Student: The target is a bacteriocin immunity protein from Lactiplantibacillus: MMKQQQKLARLTTVNQLLEQLNTSVPIEKVEIRKLISQAYATINQPDSVTKRYQQIPDAINELIGQLQVMAVAKKYHFSSEQDQLIANLTTSTNKMFAHGWYGLIAMSGIGK

The starting design is a 77-residue minibinder: RLDRLFRRLRRTLSDDFARDFDRFARILRRFVRGTISGDAFIDNYRRVKRAARKTGSKDERAVFRFLNFLYRRYIKR

Here is the predicted structure of the unmutated complex.
Amino acid sequence: MMKQQQKLARLTTVNQLLEQLNTSVPIEKVEIRKLISQAYATINQPDSVTKRYQQIPDAINELIGQLQVMAVAKKYHFSSEQDQLIANLTTSTNKMFAHGWYGLIAMSGIGK
Amino acid sequence: RLDRLFRRLRRTLSDDFARDFDRFARILRRFVRGTISGDAFIDNYRRVKRAARKTGSKDERAVFRFLNFLYRRYIKR
């Protein structure tokens, strides 16, 4: 059983990564910043720590997918710092959750 | 290497989703050749993702694995 303090710490980690990613993106890149804001809102809108924690996997995976497709489509070129923050979000989510969707954890050998 | 990953993922898909995945692969080829815009490619990704969500998590996972491979191979390599 995970305690509420552990959930808060994990929320803090994810929120810090989202803030760092948002800060690294120029203000004029409205579409990218909107995607980051939407993930943050999805995670932080519920009024309890447990509900917010439960939003993390789906919100982050949706964000990562949208950012990655923009990079593949050459709509945005992420800096090395931004790529690392994206990788850190993926890794943090993988470590936090081991359900269903997260069979992608084995694929997250992104550092390889 | 992309062809091997595509064929492997293709075999894991539900029957209802397989056609959508095949169409997405054709859209990718057109994007790489420059015959469709990046915006059109993104729109098609979003459509295939929505279709996979309706047919199951295995199909969603296949779409993610394919996209992540493209991201890593063509952006990070």

Where do they meet?

Tutor: Mainly along a target helix, where G65, V69, A71, V72 and A73 form a nonpolar patch bordered by E62, Q68, K75 and D83. The binder's third and fourth helices supply most contacts. Every structure and binding verdict here is a prediction from modeling, not a measurement.

Student: Would I to T at position 42, with N to Y at 68, tighten or loosen the grip?

Tutor: Loosen it greatly, by prediction, with no reliable pose left. Binder I42 packs against target V69, M70, A73 and K75, and binder N68 hydrogen-bonds to target Q68. Polar threonine or bulky tyrosine could be responsible.

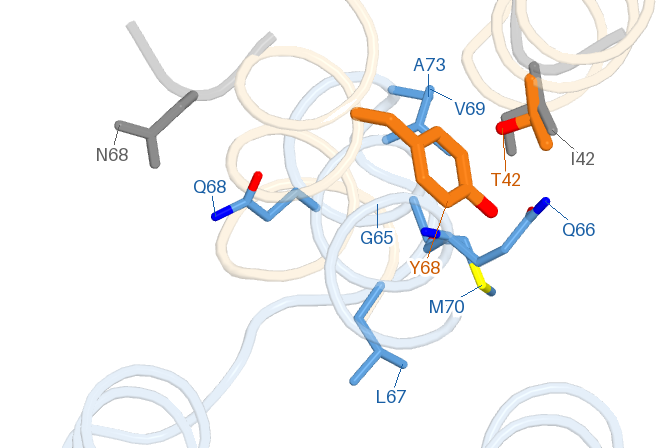
I to T at 42 and N to Y at 68, overlaid on the earlier pose near target Q68, V69 and M70, with old side chains gray, new ones orange and target residues blue. These views use one predicted model apiece and draw its polar contacts as dashes; only those that persist from model to model count as bonds in the text.

Student: How would you classify F to E at position 64 with R to Q at 77?

Tutor: Affinity-enhancing in the model, so this variant becomes the parent sequence. Binder F64 only grazes target N61, G65 and W101, and neither new residue makes lasting contact. The pose shifts, but the contacts don't explain the gain.

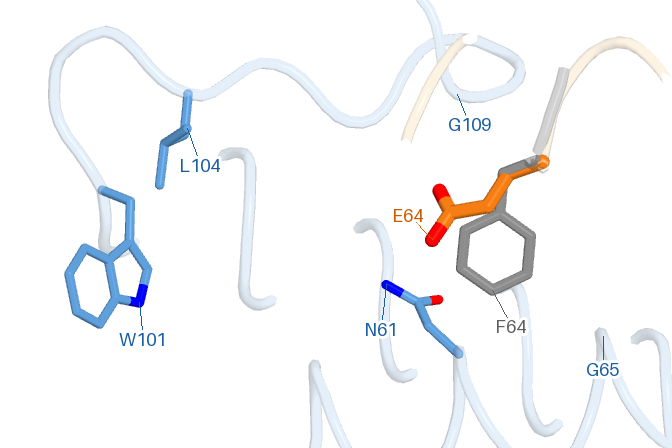
F to E at 64, near target N61, G65 and W101.

Student: Does K to R at position 54, with I to G at 75, hold the target more firmly?

Tutor: Yes, more firmly, as predicted, and both mutations carry forward. Binder position 54 stays off the target, while glycine gives up most of isoleucine's packing on target A71 and V72. Binder R46 loses its salt bridge to target E31, but binder Y74 gains a backbone hydrogen bond to target K74, perhaps through glycine's flexibility.

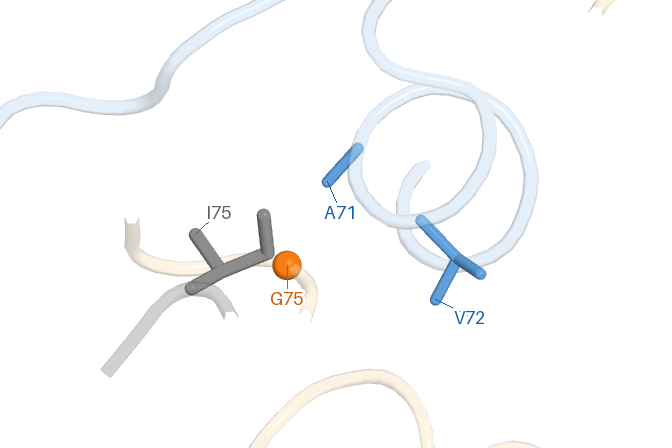
I to G at 75, beside target A71 and V72.

Student: Is the variant with L to F at both positions 67 and 70 a better binder?

Tutor: No, it's predicted to be far poorer. Binder F67 loses leucine's contact with target G65, and binder F70 only brushes target V72. The pose shifts and the hydrogen bond to target Q68 disappears, suggesting too much bulk.

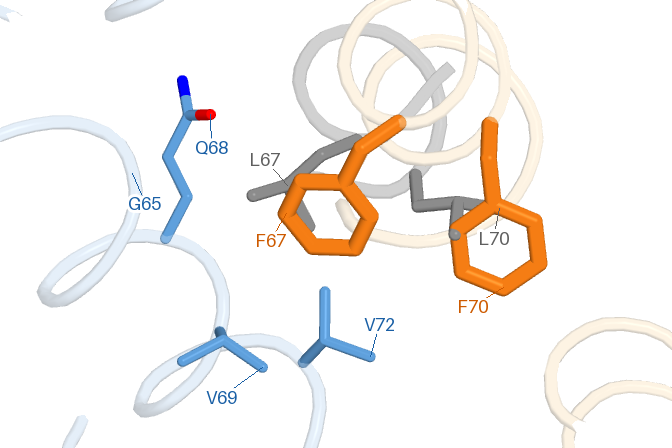
L to F at 67 and 70, facing target G65, Q68, V69 and V72.

Student: Gain, loss or no change from I to V at position 36 with K to R at 49?

Tutor: No change is predicted. Binder position 36 stays clear of the target. Binder R49 forms a salt bridge to target E62 that lysine lacks in this parent sequence, without evident benefit.

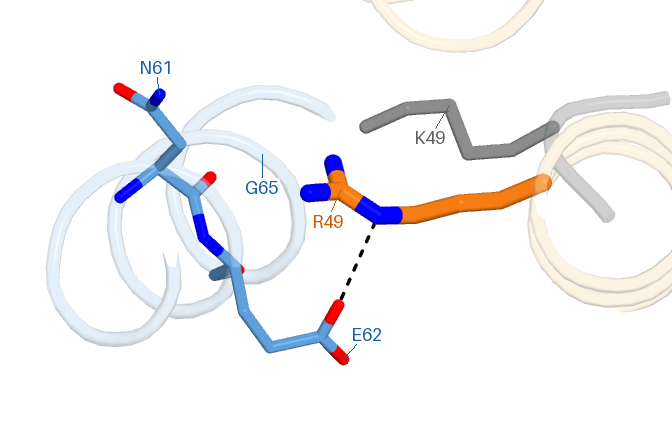
K to R at 49, near target N61, E62 and G65.

Student: Does K to R at position 49, with T to S at 55, push affinity up or down?

Tutor: Neither direction, the model suggests. Binder R49 bridges to target E62 and packs against it, while position 55 makes no lasting contact. Water competes for surface charges, which may limit the reward.

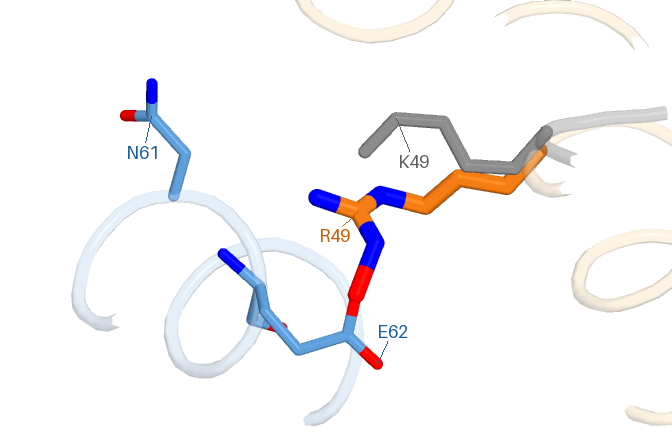
K to R at 49, beside target N61 and E62.

Student: Would N to R at position 68, with G to L at 75, tighten or loosen the grip?

Tutor: Loosen it, in the prediction. Binder R68 trades the hydrogen bond to target Q68 for packing on target T90. Binder L75 finds no steady partner, and the backbone bond to target K74 goes. Either loss could matter.

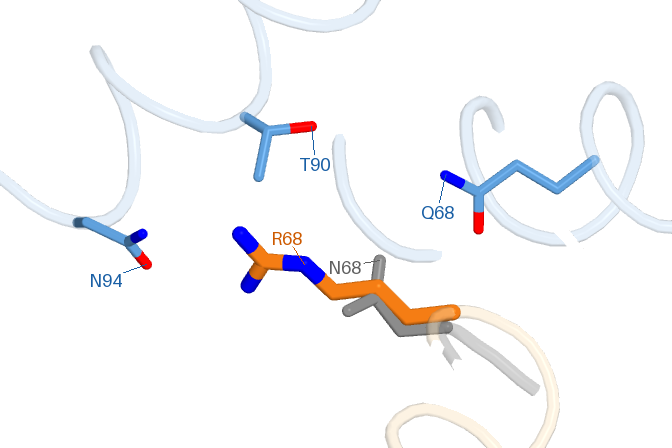
N to R at 68, near target Q68, T90 and N94.

Student: How would you classify L to F at position 67 with L to V at 70?

Tutor: Neutral for predicted affinity. Binder F67 packs on target Q68, V69 and V72, and binder V70 keeps leucine's contact with V72. Only position 70 separates this from the double phenylalanine variant, implicating the ring there, at least alongside F67.

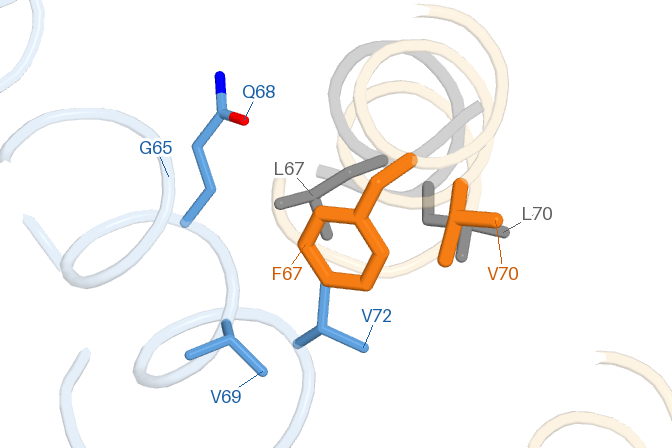
L to F at 67 and L to V at 70, facing target Q68, V69 and V72.

Student: Does Y to L at position 45, with K to R at 76, bind more firmly?

Tutor: No, far less firmly by prediction, and without a dependable pose. Binder Y45 rests on target V69, whereas binder K76 only skims target H77 and D83. Losing the ring seems the likelier cause, though neither mutation is isolated.

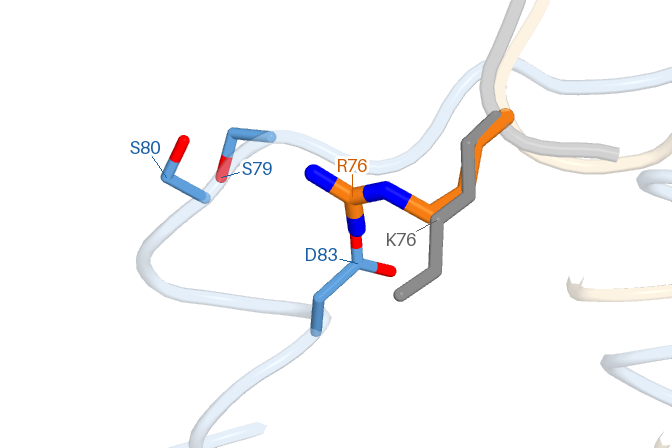
K to R at 76, overlaid on the earlier pose near target S79, S80 and D83.

Student: Does V to L at position 32, with K to R at 49, make a better binder?

Tutor: Yes, it's the better binder in the model, and the new parent sequence. Binder R49 again pairs with target E62. Since the earlier R49 variants are neutral, binder L32 may contribute, but it has no steady target contact to explain how.

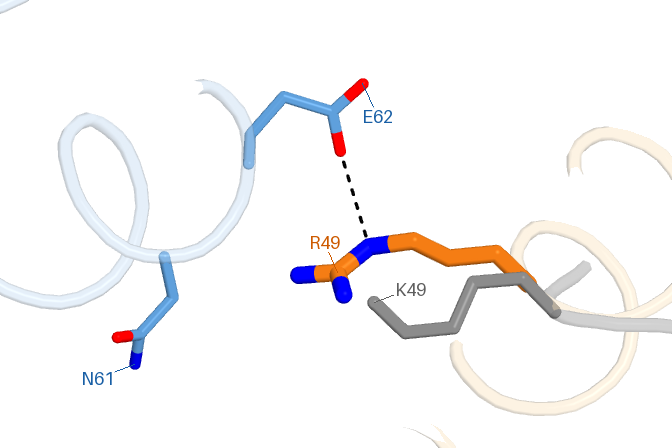
K to R at 49, next to target N61 and E62.

Student: Gain, loss or no change from I to L at position 42 with R to P at 49?

Tutor: A large predicted loss. Binder L42 touches target K75 instead of A73, and proline drops the salt bridge to target E62. The pose shifts, and binder L70 leaves target V72. Proline plausibly distorts the third helix.

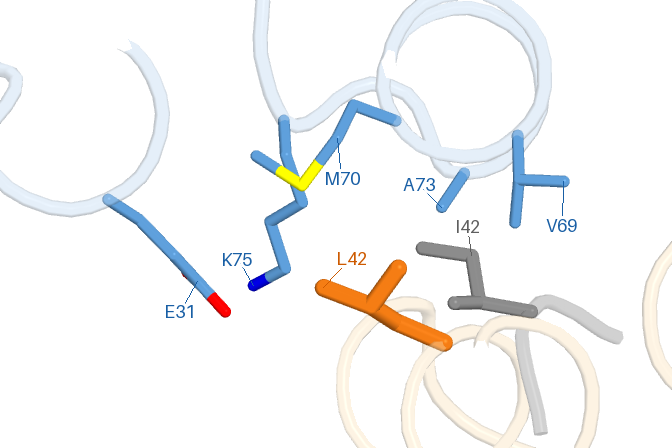
I to L at 42, near target V69, M70, A73 and K75.

Student: Does R to K at position 53, with L to S at 70, push affinity up or down?

Tutor: Neither, as modeled. Binder K53 preserves the salt bridge to target E62, so either positive side chain seems adequate. Binder S70 nearly loses touch with target V72, suggesting that leucine's packing there is dispensable.

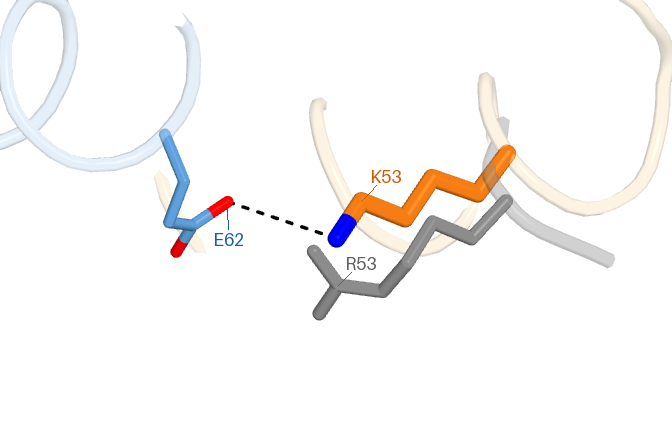
R to K at 53, beside target E62.

Student: Would I to V at position 42, with R to V at 61, tighten or loosen the grip?

Tutor: Neither, likely, in the model. Binder V42 keeps target V69 but loses M70 and A73, so a smaller nonpolar group apparently suffices. Binder position 61 only grazes the target either way.

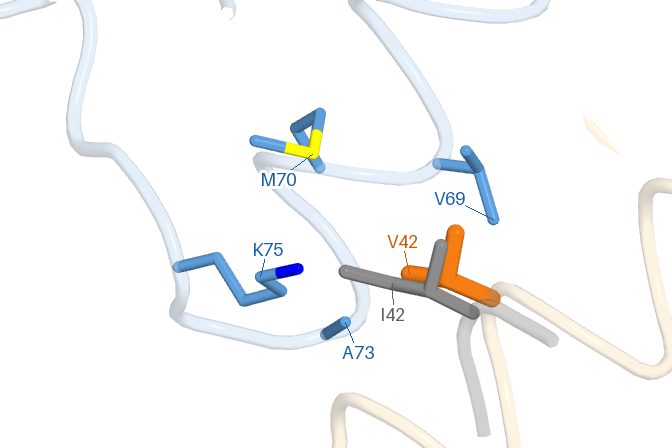
I to V at 42, facing target V69, M70 and A73.

Student: How would you classify G to K at position 38 with Y to F at 71?

Tutor: Strongly affinity-reducing by prediction, with no trustworthy pose. Binder G38 lies close to target A73 and K75, where lysine could bring crowding and repulsion. Binder Y71 packs on target Q68 and A71 and hydrogen-bonds to target D83, and phenylalanine lacks its hydroxyl. Either mutation could be the cause.

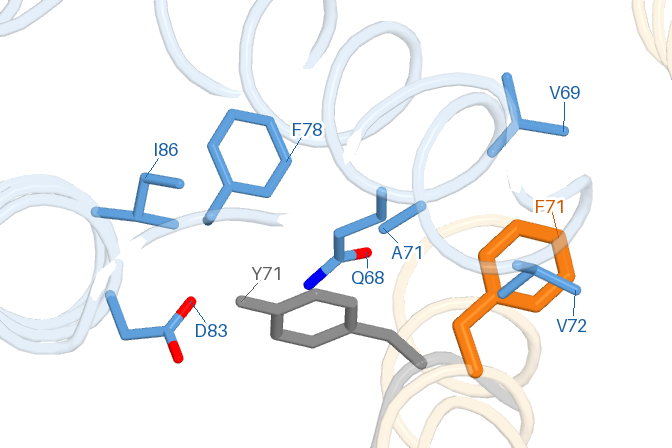
Y to F at 71, overlaid on the earlier pose near target Q68, A71 and D83.

Student: Does F to N at position 41, with E to V at 64, hold the target more firmly?

Tutor: No, the modeled hold is much weaker. Binder F41 covers target V69 and V72, but asparagine reaches only V69. Binder position 64 touches target N61 either way. The pose shifts and binder D39 loses its salt bridge to target K75, probably because a polar group replaces a central ring.

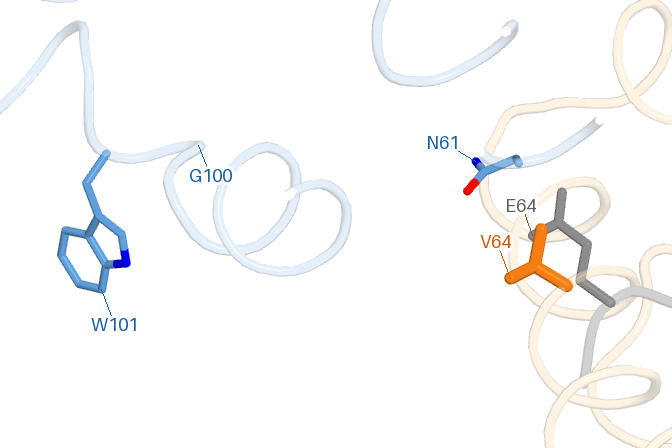
E to V at 64, near target N61, G100 and W101.

Student: Is the variant with F to L at position 31 and R to N at 72 a better binder?

Tutor: Yes, it's predicted to be better, and it becomes the parent sequence. Binder L31 keeps target V72 and releases A73, while binder position 72 has no lasting contact. Binder Y71 gains packing on target I86, which may help, though neither mutation can take sole credit.

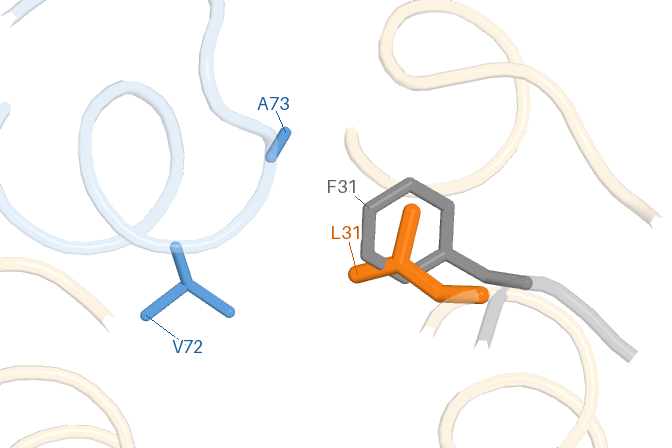
F to L at 31, beside target V72 and A73.

Student: Gain, loss or no change from R to N at position 46 with R to K at 61?

Tutor: No change, by prediction. Binder N46 retains the hydrogen bond to target Q66 but loses the salt bridge to target E31, which therefore looks optional. Binder position 61 remains peripheral.

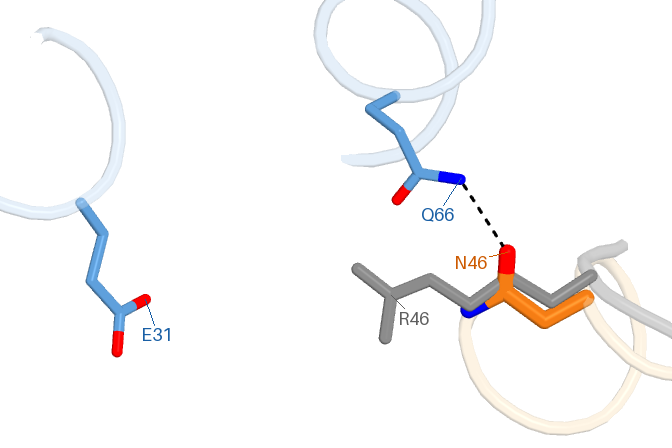
R to N at 46, near target E31 and Q66.

Student: Which design comes out best?

Tutor: The variant that introduces L31 and N72, which also inherits L32, R49, R54, E64, G75 and Q77. It is predicted to bind far better than the start, with a confidently modeled interface: RLDRLFRRLRRTLSDDFARDFDRFARILRRLLRGTISGDAFIDNYRRVRRAARRTGSKDERAVERFLNFLYNRYGKQ

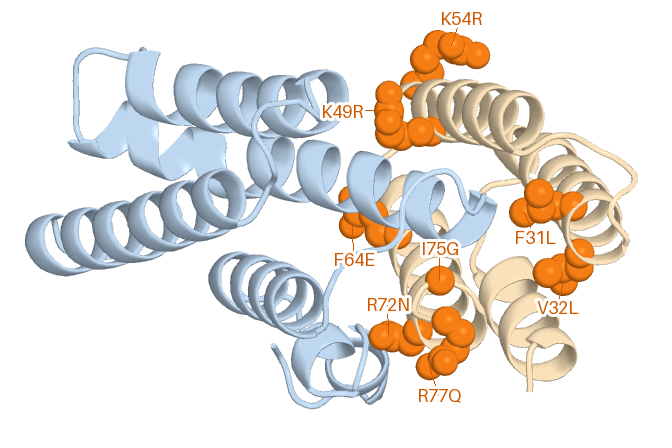
The final complex, with the target pale blue, the binder pale orange and side chains that differ from the start as orange spheres.

Student: What does this target want from a binder?

Tutor: The predictions favor nonpolar cover over target V69 and V72: aromatic rings at binder positions 41 and 45, isoleucine or valine at 42, and leucine at 31 and 67, with phenylalanine tolerated at 67. Around that, they favor binder Y71 reaching target D83, binder N68 pairing with target Q68, binder D39 facing target K75, positive side chains at 49 and 53 facing target E62, and glycine at 75.

They argue against polar residues at binder positions 41 and 42, proline in the third helix, lysine at 38, bulk at 68, and rings at both 67 and 70. Because the mutations come in pairs, these preferences remain inferences.